The target is a nuclear transport factor 2 family protein from Actinomycetes.

Target sequence: MANENVIRSFYKARSDGDTKTLHALLAPDVRWHEPGNEDYSGTHQGRETVLKLLDDLKQATNGTFTLEPTAFLTTDEHVVAKIRWSASRGETHVRGNEIAIYRLTSAKIAEAWFHVDGYDPKALSEVFSLP

Starting minibinder sequence: MERYSLRGIKEALEIVLEALRQAKSSDDPEDRERQKRNAKRGFLQLMLQYAELRRRRRRGSRRDREYDREIERIMDELMRLLRL

Modelled complex:
């Protein structure tokens, strides 16, 4: 339950734009694995890089990128979260589902993996296009 | 770590799901909890392997996408059953 509360706090901090809390909940050497072939796809190494990524995604969507955790499964050092997400940019709207896998060390996110589904790929690329 | 195909991941997830379903009919509460713990660990390991396979894949074929949908359906059911 302690690790699940870390992940709940992480999603709340993302929703609130609470960068201090995001910084506190990410391990310094975090590895963050974004799937797909988008501008943001690939492995992001390090807390500052991940914080910049999360900020870039929020800015690209004019602050509309929201993630709602709907279920958690916790075992040993991992938390699996099911998430419903949405975002907009201009007149384009996209939403989908995500399964996130977090590995935690000392109550901080050390590594993350994602499975994203249920979205329109063209809308995704338009909404999350990075400069 | 061993390399798995999409078919292999799907088949392994089906085995985990079936084992969990069979364990839920056991009369022994300790056996049910042990099998639930085993299923959680197996499920997690398969999800990590699937995530890594998906991360390395550049373009998915039609068959790959069909396997993805099947795998995701099984993962959803396992999430539901393992929370109980």
């Amino acid at each position: 339950m302690a690790n699940e509360n870390v992940i709940r706090s992480f999603y709340k901090a993302r929703s609130d734009g609470d960068t201090k809390t995001l910084h506190a909940l990410l391990a310094p050497d975090v590895r963050w694995h974004e799937p797909g072939n988008e501008d943001y796809s690939g492995t992001h190494q390090g807390r500052e890089t991940v914080l910049k990524l999360l900020d870039d995604l929020k800015q690209a969507t004019n602050g509309t990128f929201t993630l709602e955790p709907t279920a958690f499964l916790t075992t040993d050092e991992h938390v699996v979260a099911k998430i419903r997400w949405s975002a907009s940019r201009g007149e384009t709207h996209v939403r989908g589902n995500e399964i996130a896998i977090y590995r935690l060390t000392s109550a901080k996110i050390a590594e993350a993996w994602f499975h994203v589904d249920g979205y329109d790929p063209k809308a995704l690329s338009e909404v999350f296009s990075l400069p | 770590m061993e390399r798995y195909s999409l078919r292999g991941i799907k088949e392994a997830l089906e085995i985990v799901l079936e084992a969990l379903r069979q364990a839920k009919s056991s009369d022994d509460p300790e056996d049910r909890e042990r099998q639930k713990r085993n299923a959680k660990r197996g499920f997690l390991q398969l999800m990590l392997q699937y995530a890594e396979l998906r991360r390395r894949r550049r373009r998915g074929s039609r068959r790959d996408r069909e396997y993805d949908r099947e795998i995701e359906r099984i993962m959803d059911e396992l999430m539901r059953l393992l929370r109980l």

All structures and binding outcomes here are computed predictions, not measurements.

## Positions 48 and 51

Which way does L48I+A51M move predicted binding? Upward, and both mutations carry forward.

Both sites lie in the binder's second helix. I48 rests on the target's I101 and W113, as the leucine did. Where A51 only grazed W113, methionine reaches across target strand residues I99, I101, W113, F114 and H115. Binder E52 and E72 also gain hydrogen bonds to W113 and H115, respectively. Covering this largely nonpolar patch plausibly helps, though this candidate cannot separate the mutations.

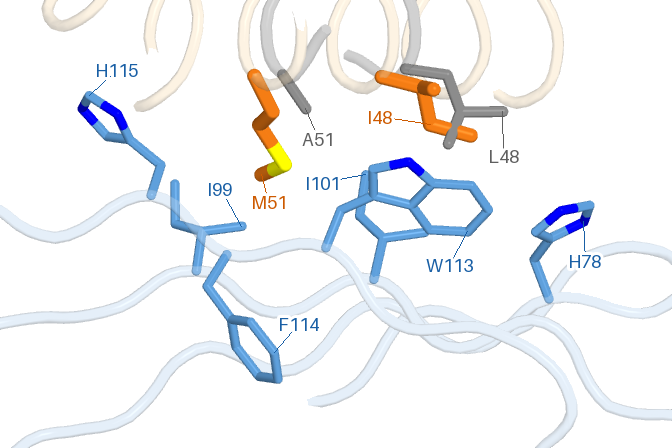
L48I and A51M near target I99, I101, W113 and H115, with old side chains gray, new ones orange and target residues blue. Dashes in these pictures mark polar contacts in a single prediction; the text follows the consensus of the predictions, so the two can differ.

## Positions 48 and 84

Is I48E+L84Y expected to increase affinity? No, a large decrease is expected.

The model cannot place this candidate reliably. Glutamate brings a charge to a site facing the target's nonpolar I101 and W113. Tyrosine enlarges the binder's last residue, a loop leucine that lay against target A71, F72, L73 and V80. Either could be responsible.

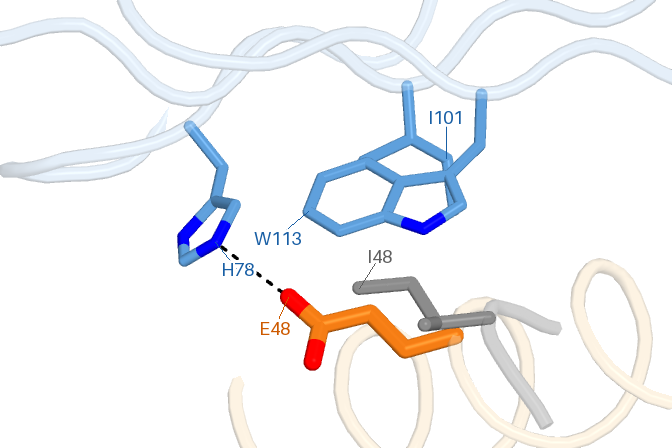
I48E beside target H78, I101 and W113.

## Positions 41 and 84

Should R41S+L84V be avoided? Yes, predicted binding drops sharply.

Binder R41, in the second helix, formed a salt bridge with D76 in a target loop. Neither serine there nor valine at 84 keeps a consistent hold on the target. Shorter side chains may fall out of reach, but neither loss alone can be blamed.

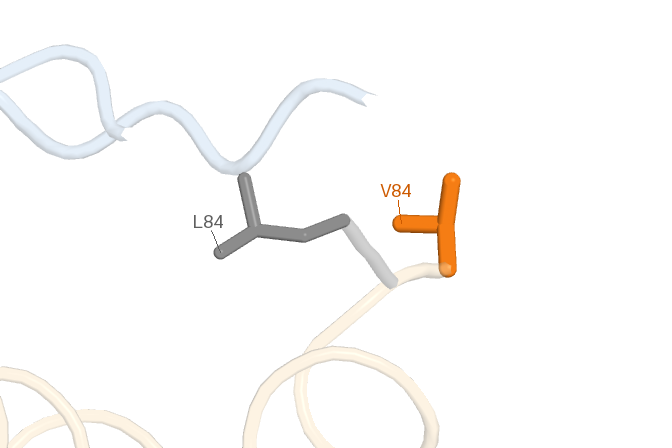
L84V, with the old binder overlaid on the new pose and no target residue close enough to draw.

## Positions 51 and 83

Is predicted binding preserved, improved or reduced after M51Q+R83E? Greatly reduced.

No dependable bound structure emerges. Glutamine is about as long as methionine, but its polar amide seems a poor match for the target's I99, I101 and W113. R83E also reverses a charge in the binder's tail, which only brushed target F72, so the cause remains open.

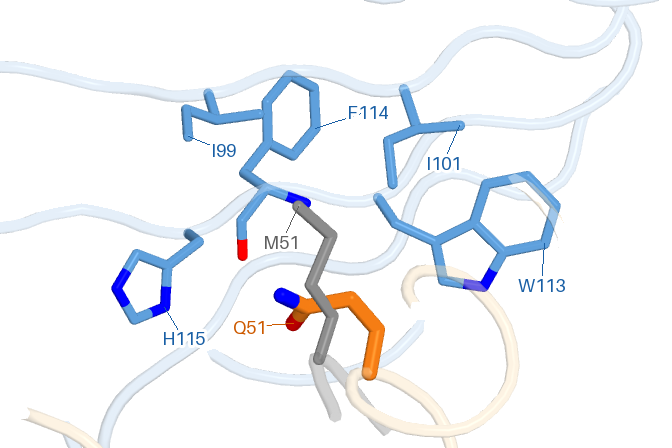
M51Q among target I99, I101, W113, F114 and H115.

## Positions 55 and 58

If R55W+R58E were the only difference from the best design so far, would predicted binding stay the same? No, it would fall steeply.

R55, in the binder's second helix, leaned on target H33 and P35, while R58, in the following loop, skimmed target N37. Tryptophan's bulk or the lost positive charge might be at fault, but the candidate's placement is too uncertain to tell.

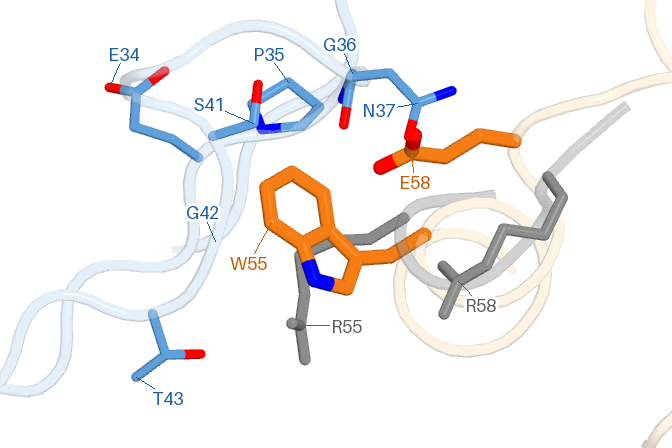
R55W and R58E overlaid on the earlier design's pose, near target E34, P35 and N37.

## Positions 40 and 55

In which direction does K40L+R55E shift predicted binding? Far downward.

Binder K40, in the second helix, lay against target L73 and T75. Both mutations remove a positive charge, and E55 adds a negative one near the target's E34. Repulsion is conceivable, though the model offers no trustworthy complex to check.

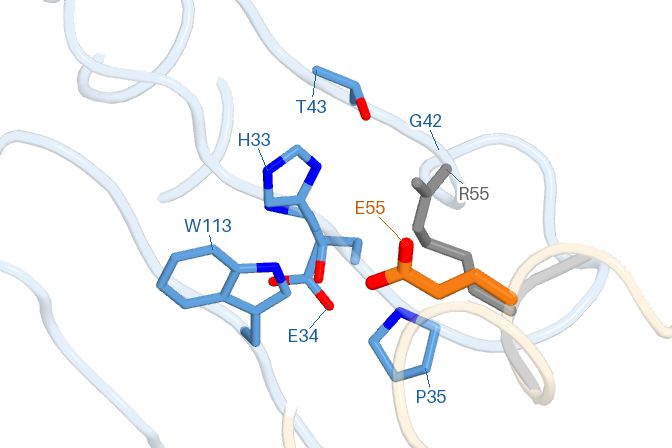
R55E overlaid on the earlier design's pose, near target H33, E34 and P35.

## Positions 72 and 79

Would E72R+M79R be expected to raise affinity? No, it is expected to lower it substantially.

In the binder's third helix, E72 hydrogen-bonded to target H115, and M79 nestled against target K82 and I99. Arginine at 79 would put like charges together at K82 and offer I99 a more polar neighbor. That explanation is tentative, since both sites change and the binding position is unresolved.

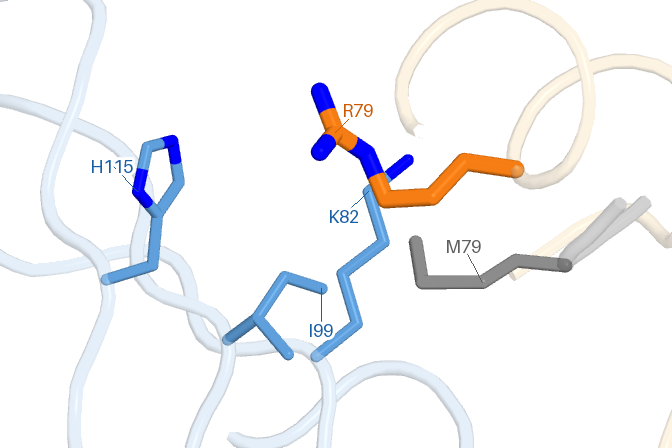
M79R beside target K82, I99 and H115.

## Position 51

Is M51S a mutation to avoid? Yes, predicted binding weakens greatly.

Serine only grazes the target's I101, W113, F114 and H115, and no longer reaches I99. Binder L44 also loses target I101, and new contacts from binder M47 and R54 do not compensate. This single mutation suggests that the site needs a long, nonpolar side chain.

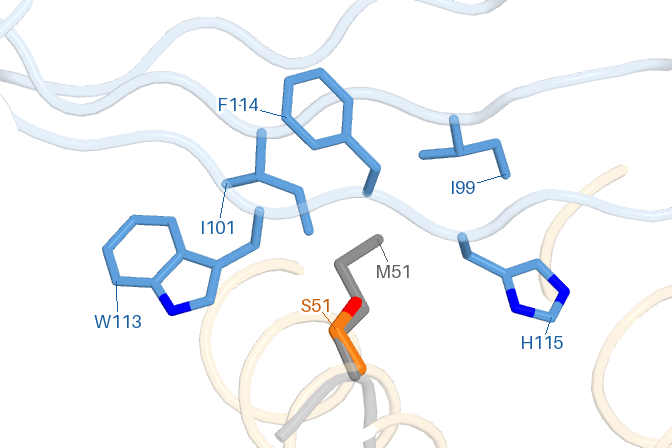
M51S facing target I99, I101, W113, F114 and H115.

## Position 48

Does I48A preserve, improve or reduce predicted binding? It reduces it severely.

Trimming this one binder side chain leaves the model unsure where the binder sits. Alanine is still nonpolar, so the likely problem is size: it cannot fill the space against target I101 and W113 as leucine or isoleucine does.

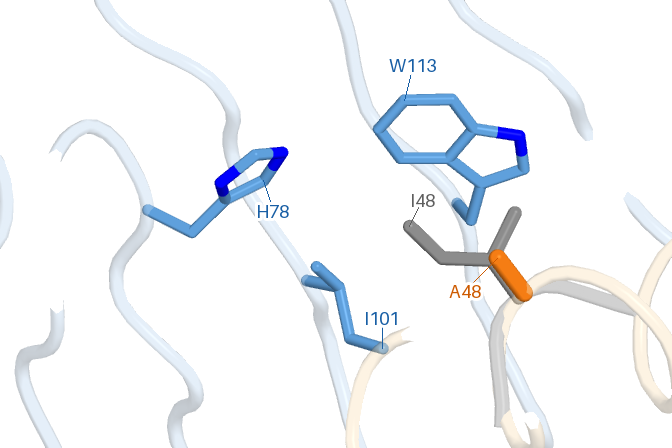
I48A overlaid on the earlier design's pose, near target H78, I101 and W113.

## Positions 79 and 84

With only M79A+L84M added to the best design so far, would predicted binding hold level? No, it would decrease.

Alanine gives up methionine's contacts with target K82 and I99. M84 still meets target L73 and V80 and adds K82, but leaves A71 and F72. Binder Y50 also loses target H115. Reduced nonpolar coverage may explain the decline.

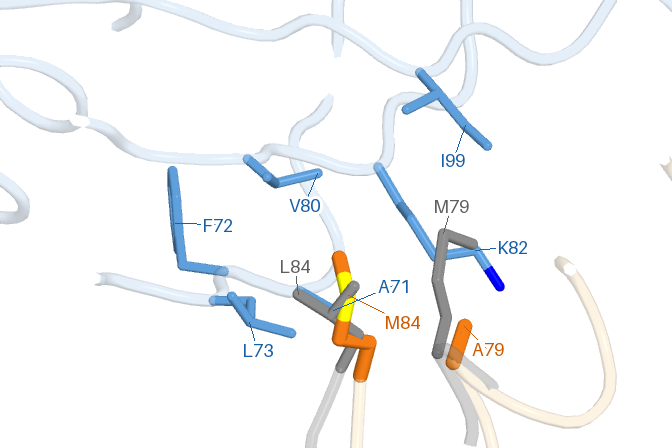
M79A and L84M near target A71, F72, L73, V80, K82 and I99.

## Positions 41 and 84 again

Which way does predicted binding go with R41Q+L84M? It stays about level, and the mutations are not kept.

Binder Q41 loses the salt bridge to target D76 and just brushes T75. M84 makes no lasting contact, while binder R83 settles against target L73. Apparently neither the salt bridge nor L84's contacts are indispensable. The contacts do not clearly explain why R41S+L84V fared so much worse.

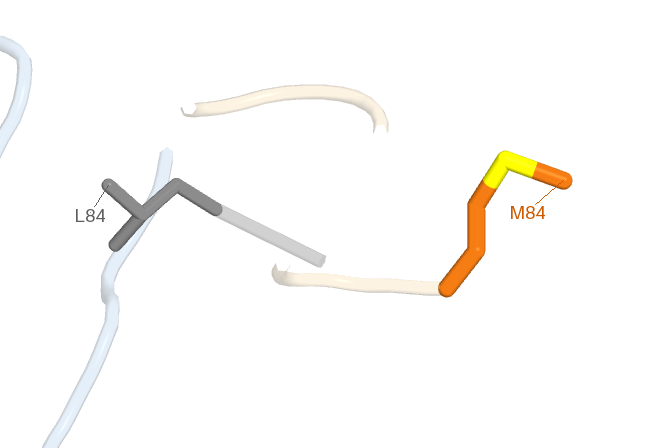
L84M, with the old binder superimposed on the new pose and no target residue near enough to show.

## Position 55

Is an increase in affinity expected from R55L? Yes, a large one, and this candidate becomes the best design so far.

Binder L55 keeps the contact with target H33 and drops the one with P35, so added contacts do not explain the gain. A compact, uncharged side chain may be easier to bury against the histidine ring. That fits the poor candidates carrying bulky tryptophan or charged glutamate here, though each had a second mutation.

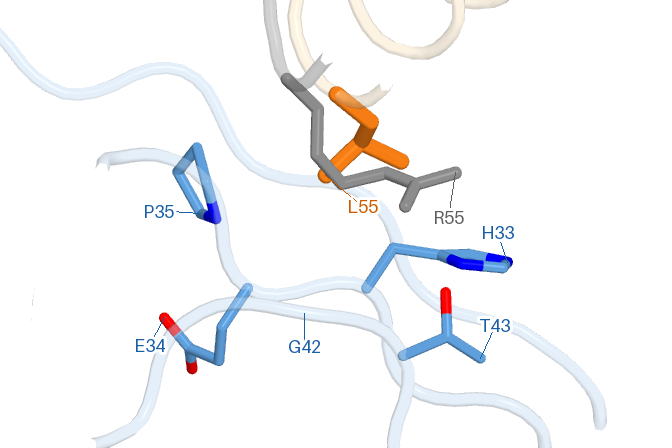
R55L beside target H33, E34 and P35.

## Position 52

Should a designer steer clear of E52K? Yes, predicted binding falls a long way.

E52, in the binder's second helix, sits near the target's E111, so a positive charge looks attractive. But glutamate also rests against target W113 and hydrogen-bonds to it. Lysine cannot accept a hydrogen bond, hardly meets W113 and forms no salt bridge with E111. The tryptophan interaction seems to outweigh the repulsion.

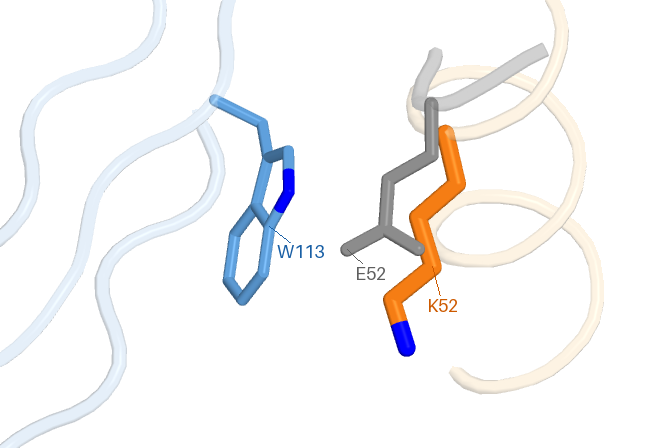
E52K next to target W113.

## Positions 47 and 72

After M47Y+E72R, is predicted binding maintained, strengthened or weakened? Much weakened.

Tyrosine, in the binder's second helix, keeps methionine's contact with target I99 and adds I101. Binder R72 forms a salt bridge with target D117 but abandons H115, and binder R41 loses its bridge to target D76. The lost polar contacts or the bulkier ring could each outweigh the gains.

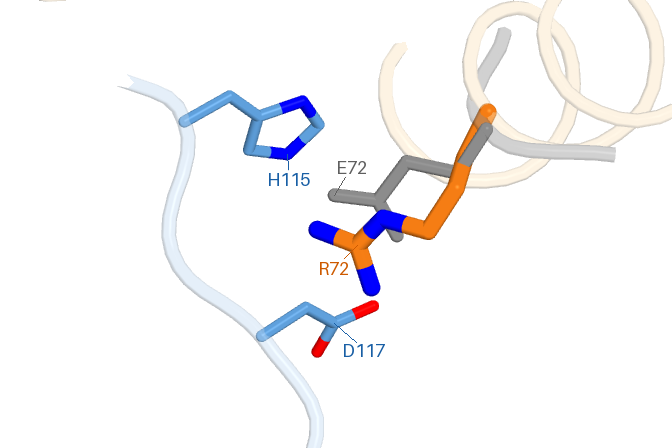
E72R near target H115 and D117.

## Position 51 again

If M51A alone separated a candidate from the best design so far, would predicted binding be unchanged? No, it would be far weaker.

Restoring the starting alanine leaves only target W113 in contact with this site. Binder L44, E52 and E72 also lose nonpolar contacts, so methionine may help seat its neighbors. The reversal supports A51M as a source of the first candidate's gain.

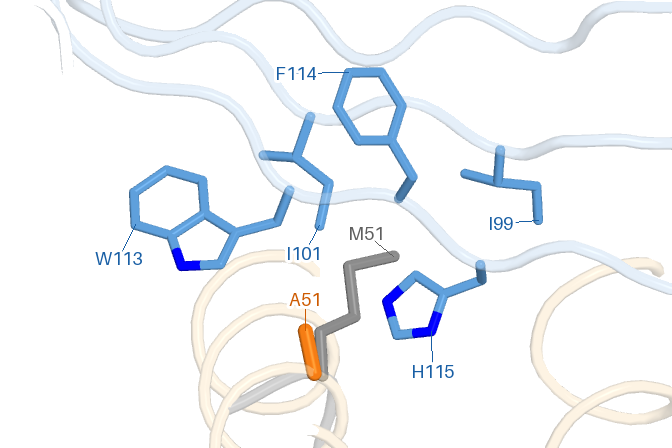
M51A opposite target I99, I101, W113, F114 and H115.

## Positions 40 and 82

Does K40A+L82F send predicted binding up or down? Up, and both mutations are kept.

Both binder sites face target L73. Alanine largely withdraws from it, while phenylalanine, in the third helix, maintains leucine's contact using a broader surface. Binder M47 also gains target V80. The ring may cover L73 better, though this pair alone cannot assign the credit.

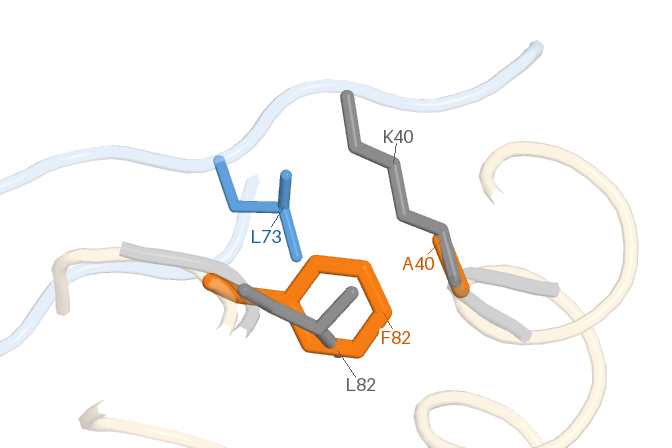
K40A and L82F around target L73.

## Position 72

Is E72T expected to strengthen affinity? No, a decrease is expected.

Binder E72 lay against target H115 and hydrogen-bonded to it, despite the like charge of nearby D117. The shorter threonine only skims both. Keeping the histidine interaction appears more valuable than relieving the repulsion, consistent with both E72R candidates.

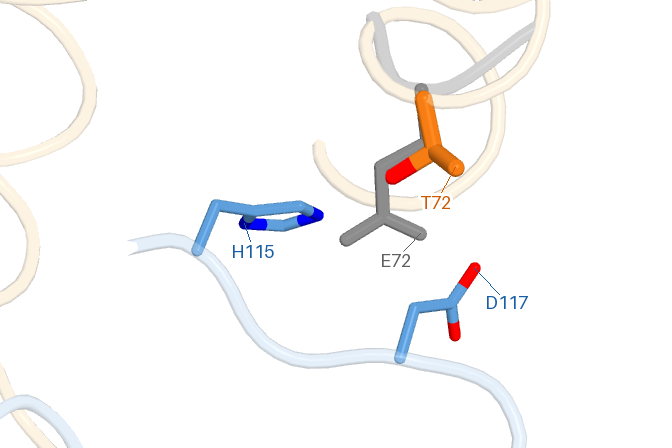
E72T beside target H115 and D117.

## Position 82

Is F82L best avoided? Yes, predicted binding declines.

With A40 still in place, binder L82 scarcely reaches target L73, and binder M47 loses target V80. This isolates a benefit from phenylalanine, probably through fuller coverage of L73. Whether K40A helps by itself remains unknown.

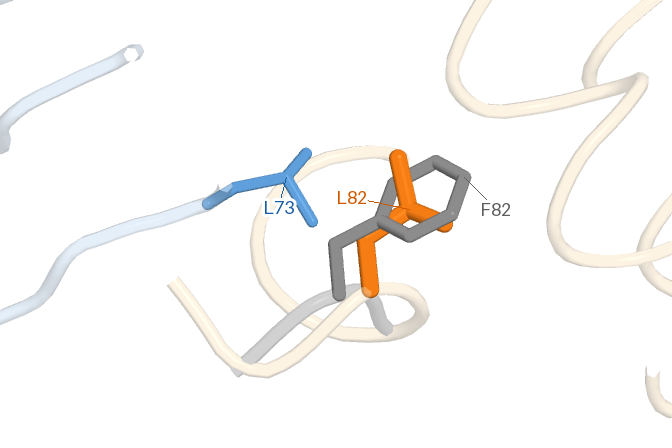
F82L next to target L73.

## What this target wants

The best design overall carries K40A+L48I+A51M+R55L+L82F. It is predicted to bind far better than the starting design, with a confidently modelled interface.

Final sequence: MERYSLRGIKEALEIVLEALRQAKSSDDPEDRERQKRNAARGFLQLMIQYMELRLRRRRGSRRDREYDREIERIMDELMRLFRL

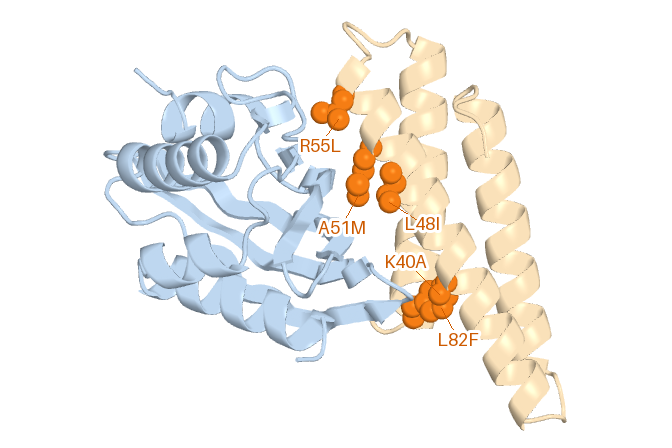
The final complex, with the target pale blue, the binder pale orange and side chains that differ from the start as orange spheres.

The predictions favor substantial nonpolar side chains across the target's strands. At the center, binder M51 spans I99, I101, W113, F114 and H115, while I48 covers I101 and W113. At the edges, they favor leucine at 55 against target H33 and phenylalanine at 82 against target L73. Binder L44, M47 and M79 add nonpolar coverage, though none was tested alone. Binder R41 and L84 also make contact but appear replaceable in some combinations.

They also favor glutamates at binder positions 52 and 72, hydrogen-bonded to target W113 and H115, even with acidic target residues nearby. The changes to avoid, by these predictions, are shrinking 48 or 51, introducing polar groups there, and giving up either hydrogen bond for a seemingly better charge match.